Side-chain replacements in a minibinder for small nuclear ribonucleoprotein E

The site on small nuclear ribonucleoprotein E mixes nonpolar side chains, charged groups and exposed backbone across strands, helices and loops. A binder has to cover the greasy patches while giving the polar groups it buries new partners in place of water.

Target sequence: MSSKVQKIMVQPINLIFRYLQNKSRVQIWLFDKTDLRIEGQIIGFDEFMNLVLESAEEVDVKNNTRVKVGRLLLKGDNITLIQGVEQ

Starting binder, 74 residues: SDEKLVEIIMEILREIVKEFVKDGGEYSISEEEFVEILREKLEERGVADIPKIIEEIVSAIKNGKIIPRGLVIN

Folding the sequences together gives this model.
């Protein structure tokens, strides 16, 4: 019987909730695509880290170009990193 | 340049997530172990000033500036 309390210093879901509350823009690094990122405002999420982004853009990192895509759903399995965007 | 350093850091974090976080699940790692993995990967890339860079990465994660999907650091 384990007497250890699970130590959790960083809880991703709490950090995502903070972005949702603040309507902060984030840049999403994708699991397999290194030349493409998604940037947008988090307006919804679930326990699987599926994200709904508003005013989203596809960012082509290699060509340094952006395509507006509006509102979209990102499946958590495709997300590697979520990075806050400073403006 | 800062932009190149940020790109290196983000690729290291992406590698860690891909290496440790299986099939959309979670992986729990101690801060001490995470720091050692960061150090190894930064050394592989010849990054200068590694102790300072590690502290900045850990701070960014603790403050939610960077969220590595599925990586629970304790």
């Amino acid at each position: 019987m384990s007497s250890k309390v699970q130590k959790i210093m960083v809880q991703p879901i709490n950090l995502i909730f903070r972005y949702l509350q603040n309507k902060s823009r984030v840049q999403i690094w994708l699991f397999d695509k290194t030349d493409l990122r998604i940037e947008g405002q988090i307006i919804g999420f679930d326990e699987f880290m599926n994200l709904v982004l508003e005013s989203a853009e596809e960012v082509d990192v290699k060509n340094n170009t952006r395509v507006k895509v509006g509102r979209l759903l990102l499946k958590g399995d495709n997300i590697t990193l979520i990075q806050g965007v400073e403006q | 340049s800062d932009e190149k350093l940020v790109e290196i850091i983000m690729e290291i974090l992406r590698e860690i997530v891909k290496e440790f976080v299986k099939d959309g699940g979670e992986y729990s790692i101690s801060e001490e172990e995470f720091v050692e993995i960061l150090r190894e990967k930064l050394e592989e890339r010849g990054v200068a000033d590694i102790p300072k860079i590690i502290e900045e990465i850990v701070s960014a994660i603790k403050n939610g500036k960077i969220i590595p999907r599925g990586l629970v650091i304790n």

All structures and binding effects here are computed, not measured. At the start, the binder's first helix lies over target Trp29, Phe31, Thr80 and Leu81. Its second strand and the adjoining loops form backbone hydrogen bonds with target Thr80, Ile82 and Gly84. Each step makes replacements in the best design so far and is judged against it.

Step 1. With arginine in place of Val17, predicted affinity is seemingly far lower than that of the starting design. Binder Val17, in the first helix, rests against target Thr80, whereas the variant has no reliable bound arrangement. A long, charged side chain probably fits poorly where a small nonpolar one sits.

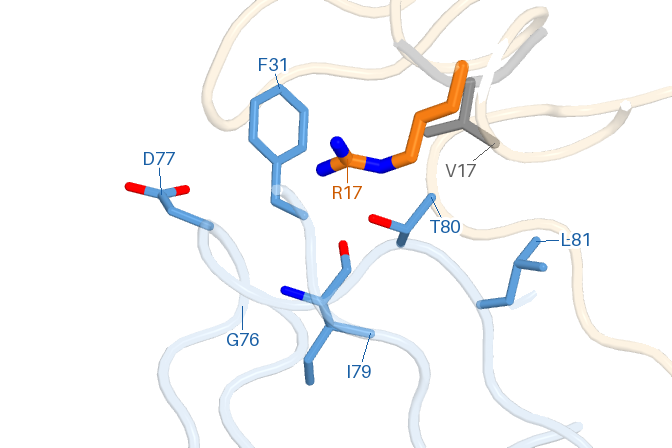
Arginine (orange) in place of Val17 (gray), overlaid on the earlier pose, with target residues including Phe31, Asp77 and Thr80 in blue. In every panel, a dashed line is a polar contact in that particular model; the text counts only contacts that most of the models share.

Step 2. Methionine in place of Ile67 is flagged as probably indistinguishable in predicted binding from the best design so far. This second-strand residue keeps its contacts with target Pro12, Leu15, Ile16 and Ile82, including the backbone bond to Ile82, and trades target Tyr19 for Met49. The hydrophobic patch appears to accept either shape. Isoleucine stays.

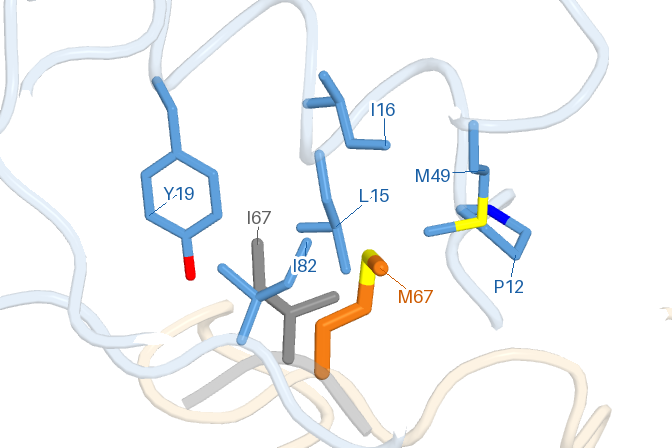
Methionine in place of Ile67, among target Pro12, Leu15, Ile16, Tyr19, Met49 and Ile82.

Step 3. With tyrosine in place of Leu13 and valine in place of Ile73, the modelled complex seems far more loosely bound. Beforehand, binder Leu13 in the first helix meets target Leu81, and binder Ile73 in the third strand touches target Val10 and pairs with its backbone. The variant cannot be placed with confidence. Tyrosine may crowd the helix contact, but neither replacement is tested alone.

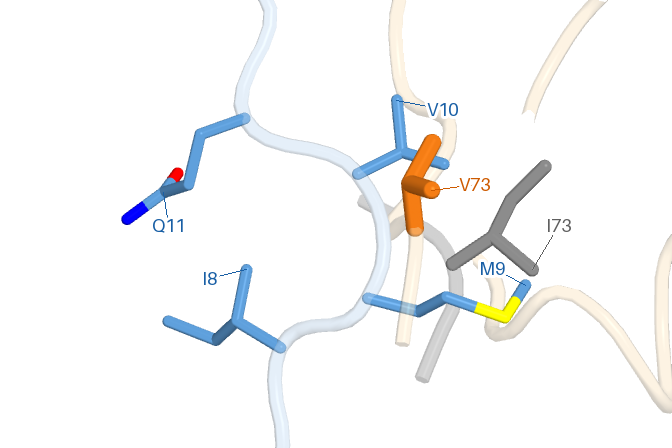
Valine in place of Ile73, overlaid on the earlier pose beside target Ile8, Met9, Val10 and Gln11.

Step 4. For lysine in place of Glu43 and valine in place of Ile67, the model expects binding to rise. Binder position 43, in the second helix, has no lasting target contact with either charge. The smaller Val67 gives up target Tyr19 but retains the other nonpolar contacts and the backbone bond. These contacts do not explain the gain or show which replacement supplies it. Both are carried forward.

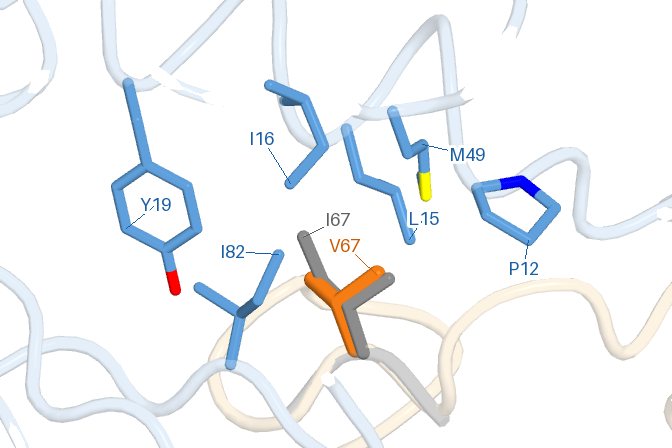
Valine in place of Ile67, with target Pro12, Leu15, Ile16, Tyr19 and Ile82.

Step 5. The variant with tryptophan in place of Gly24 and asparagine in place of Lys62 is annotated as sharply lowering predicted affinity. Binder Gly24, in a loop, only grazes target Asp77, and binder Lys62, in the third helix, brushes target Val10 and Arg18. No dependable complex emerges afterward. The loop may need glycine's flexibility or small size, though losing the lysine could also matter.

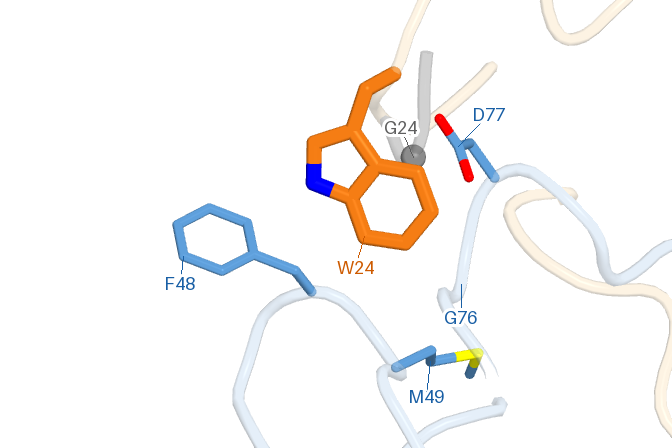
Tryptophan in place of Gly24, near target Phe48, Met49, Gly76 and Asp77.

Step 6. With valine in place of Lys62 and serine in place of Lys65, computed affinity falls steeply. Binder Lys62 makes only glancing contacts, while loop residue Lys65 bonds backbone to backbone with target Gly84. Serine could in principle keep that bond, yet the variant's placement is uncertain, so the contacts offer no clear cause. Valine's poor fit to helices is one possibility.

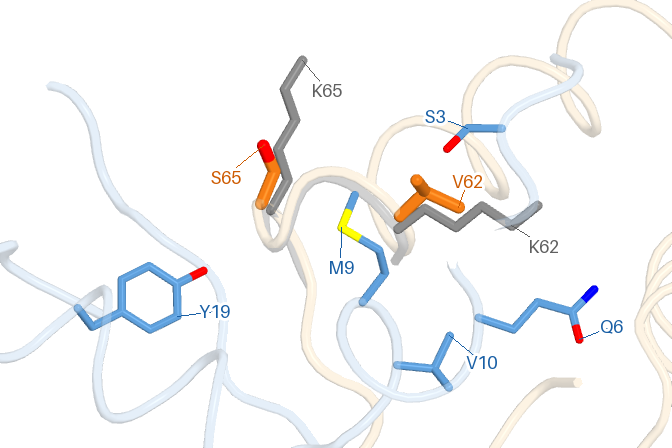
Serine in place of Lys65 and valine in place of Lys62, with target Gln6, Met9, Val10 and Tyr19.

Step 7. With lysine in place of Val6, predicted affinity is seemingly higher than that of the best design so far. Neither side chain at this first-helix position holds a target contact, so the effect looks indirect. Lysine favors helices and tolerates water better than valine, which may help the binder's own fold. Lys6 is kept.

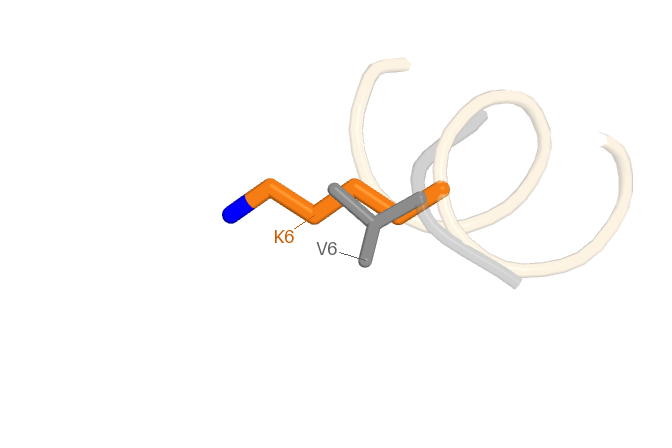
Lysine in place of Val6, with no target residue close enough to draw.

Step 8. Histidine in place of Arg14 is flagged as probably level with the best design so far in computed binding. In the first helix, arginine hydrogen-bonds to the backbone of target Leu30 and Phe31 and leans on Thr80. Histidine instead lies against target Trp29 and Thr80 and hydrogen-bonds to the latter. Binder Glu11 also gains target Trp29, while binder Ile73 releases target Val10. Gains and losses plausibly cancel, and the replacement is not adopted.

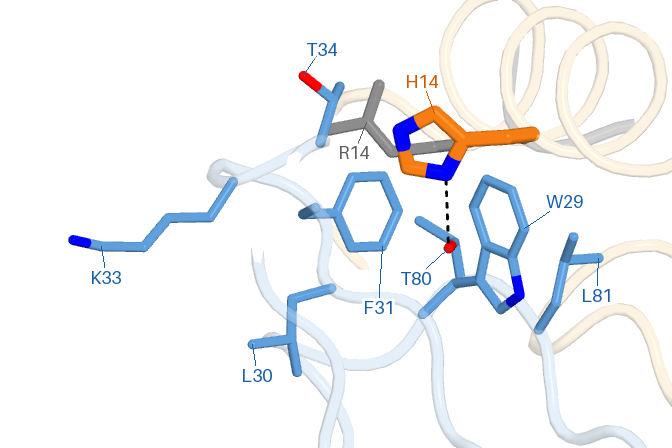
Histidine in place of Arg14, with target Trp29, Leu30, Phe31 and Thr80.

Step 9. With histidine in place of Arg14 and isoleucine in place of Val67, the modelled complex seems more tightly bound. The contact changes of step 8 recur. Binder Ile67 regains target Tyr19 and keeps its backbone bond, but no longer nestles against target Ile16 or Ile82, and binder Ile61 loses target Val10. Since histidine alone is neutral, isoleucine appears preferable to valine when His14 is present, perhaps through its longer reach. Both replacements go forward.

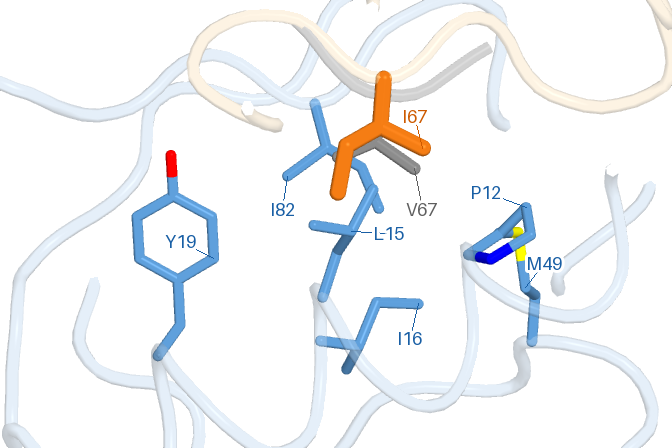
Isoleucine in place of Val67, among target Pro12, Leu15, Ile16, Tyr19 and Ile82.

Step 10. For methionine in place of Ser28 and asparagine in place of Ile67, the model expects binding to fall greatly. Binder position 28, in the first strand, has no persistent target contact before or after. Asn67 preserves the backbone bond to target Ile82 but exchanges target Pro12, Leu15 and Tyr19 for Ile16. A polar amide on this greasy patch is the likelier cause, although it is not isolated.

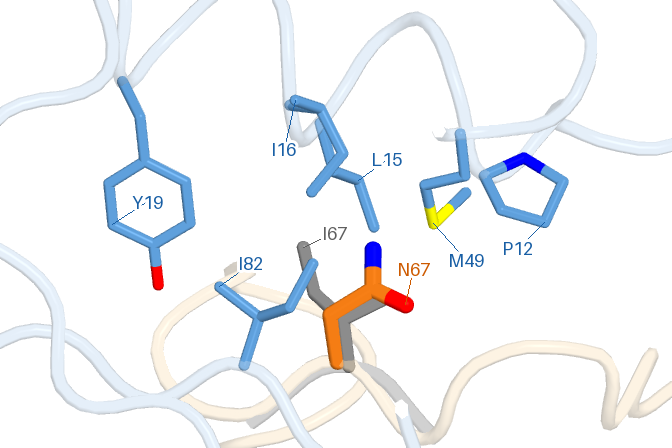
Asparagine in place of Ile67, with target Pro12, Leu15, Ile16, Tyr19 and Ile82.

Step 11. The variant with isoleucine in place of Glu11 is annotated as preserving predicted affinity. Either first-helix side chain lies against target Trp29, and binder His14 adds a contact with target Phe31. Glutamate's methylene groups may already cover the tryptophan ring well enough. Glu11 stays.

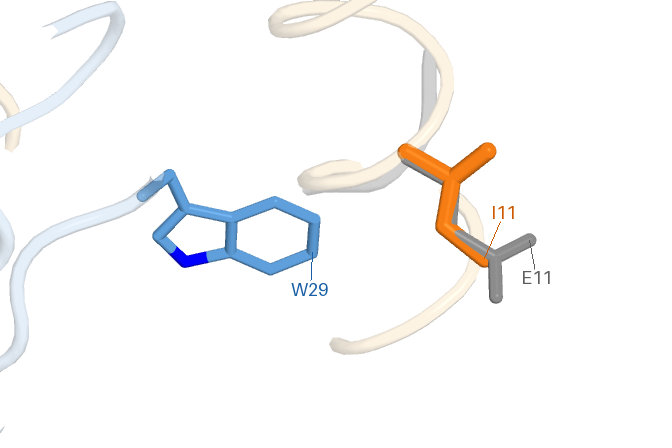
Isoleucine in place of Glu11, beside target Trp29.

Step 12. With glutamate in place of His14 and methionine in place of Val17, computed affinity drops sharply. Both original first-helix residues touch target Thr80, and His14 also meets target Trp29. The variant finds no trustworthy pose. Burying a negative charge or adding bulk here could each be responsible.

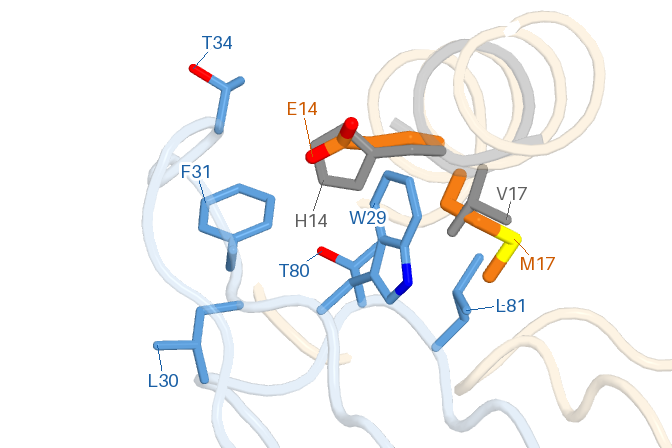
Glutamate in place of His14 and methionine in place of Val17, with target Trp29, Phe31, Thr80 and Leu81.

Step 13. With valine in place of Ile66 and arginine in place of Leu71, predicted affinity is seemingly lower. In the second strand, binder position 66 still only skims target Leu81 and Ile82, and now Gln83. In the third strand, position 71 loses its faint touch on target Met9. Elsewhere, binder Met10 leaves target Leu81, and binder Arg69 moves from target Gly76 to the Asp77 backbone. These peripheral replacements may unsettle more central contacts.

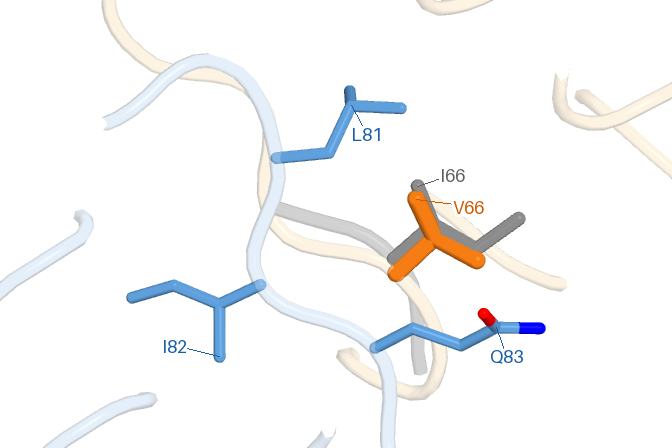
Valine in place of Ile66, beside target Leu81, Ile82 and Gln83.

Step 14. The pairing of asparagine in place of Asp2 and threonine in place of Ile57 is flagged by the prediction as probably tighter than the best design so far. These binder positions, in the first and third helices, make no sustained target contact before or after. The interface therefore leaves the gain unexplained, and neither replacement can take sole credit. Both are retained.

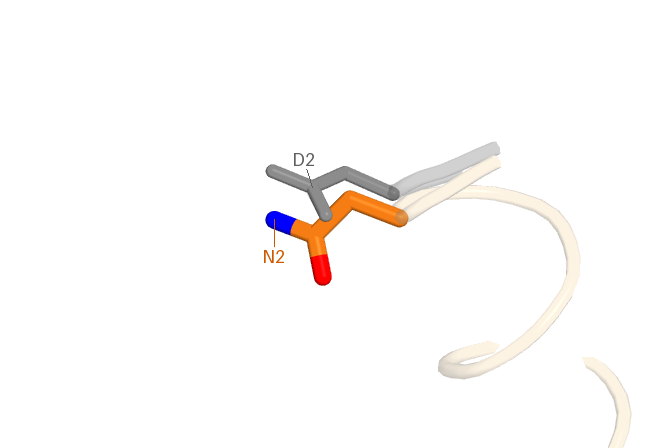
Asparagine in place of Asp2, with no target residue near enough to show.

Step 15. With histidine in place of Met10, the modelled complex seems much more loosely bound. From the first helix, methionine spans target Trp29, Leu81 and Gln83. Histidine keeps Trp29 and hydrogen-bonds to Gln83, but loses the close fit against Leu81 and Gln83. The new bond apparently cannot repay the loss of a flexible, nonpolar chain.

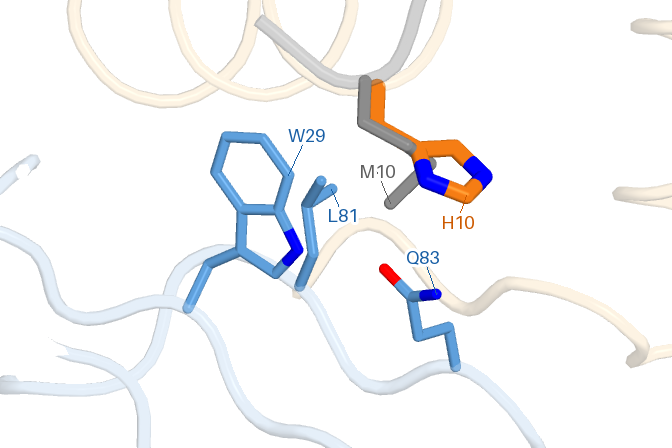
Histidine in place of Met10, with target Trp29, Leu81 and Gln83.

Step 16. For aspartate in place of Asn63 and glutamate in place of Arg69, the model expects binding to fall. Binder position 63, in the third helix, keeps its backbone bond to target Arg18. Loop residue Glu69 still meets target Met49, Ile79 and Thr80, but loses arginine's contact with Gly76 and its hydrogen bonds to the Gly76 and Ile79 backbone. Glutamate cannot donate such bonds, which may explain the decline, though the pair is not separated. New contacts from binder Lys62 and Ile73 to target Met9 seem not to compensate.

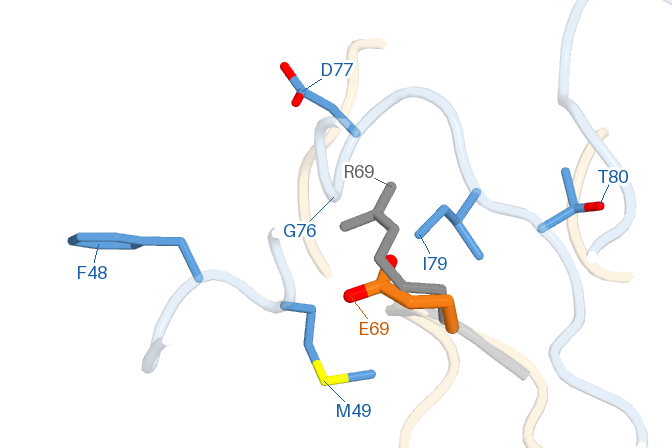
Glutamate in place of Arg69, with target Met49, Gly76, Asp77, Ile79 and Thr80.

Step 17. The variant with arginine in place of His14 and lysine in place of Glu26 is annotated as lowering predicted affinity. Arg14 recovers its bonds to the backbone of target Leu30 and Phe31, but gives up target Trp29 and the hydrogen bond to Thr80. Binder Lys18 gains a salt bridge with target Asp32, while binder loop position 26 has no stable target contact in either form. Arginine and histidine are level in step 8, so the decline may reflect Lys26 or the changed background.

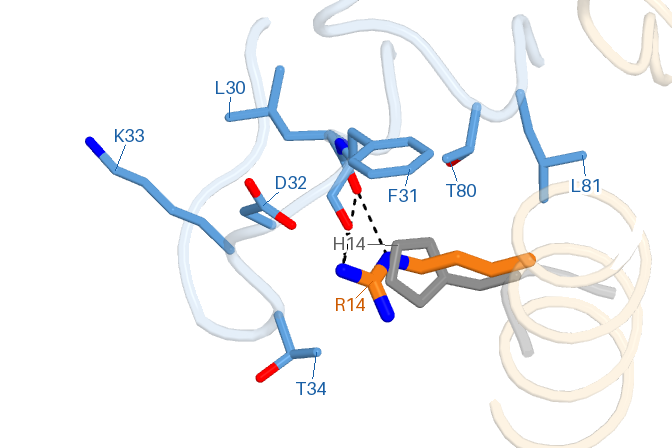
Arginine in place of His14, with target Leu30, Phe31, Asp32 and Thr80.

The best design overall comes from step 14: SNEKLKEIIMEILHEIVKEFVKDGGEYSISEEEFVEILREKLKERGVADIPKIIEETVSAIKNGKIIPRGLVIN

It differs from the start by Asn2, Lys6, His14, Lys43 and Thr57. It is predicted to bind far better, with a confidently modelled interface.

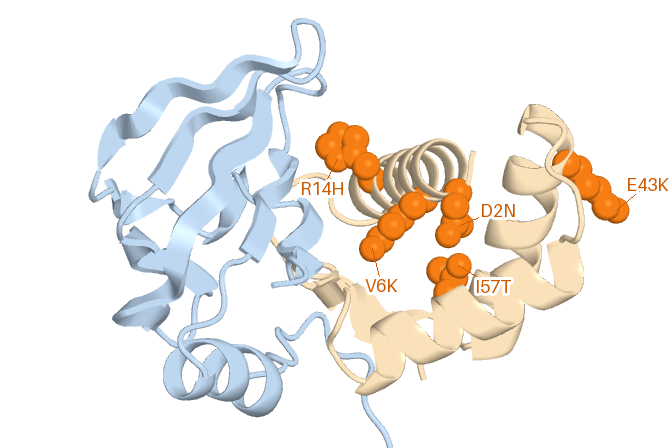
The final complex, with the target pale blue, the binder pale orange and side chains that differ from the start as orange spheres.

The predictions favor a first helix with flexible, nonpolar Met10 across target Trp29, Leu81 and Gln83, aliphatic Leu13 on target Leu81, and compact Val17 on target Thr80. Binder His14 offers a ring and a hydrogen bond, though it brings no gain alone, and position 11 accepts glutamate or isoleucine. At the edges, binder Glu7 pairs with target Arg37 and binder Lys18 meets target Phe31.

They also favor a hydrophobic side chain at binder position 67, preferably isoleucine alongside His14, and a long hydrogen-bond donor such as arginine at 69. The backbones of binder residues 65, 67 and 69 pair with target Gly84, Ile82 and Thr80. Positions away from the interface can help too, as Lys6 suggests.

The clearest things the predictions advise against are arginine at binder position 17 and histidine at 10. Paired replacements add less certain warnings against a polar residue at 67, acids at 14 or 69, bulky aromatics at 13 or 24, and removal of Lys62.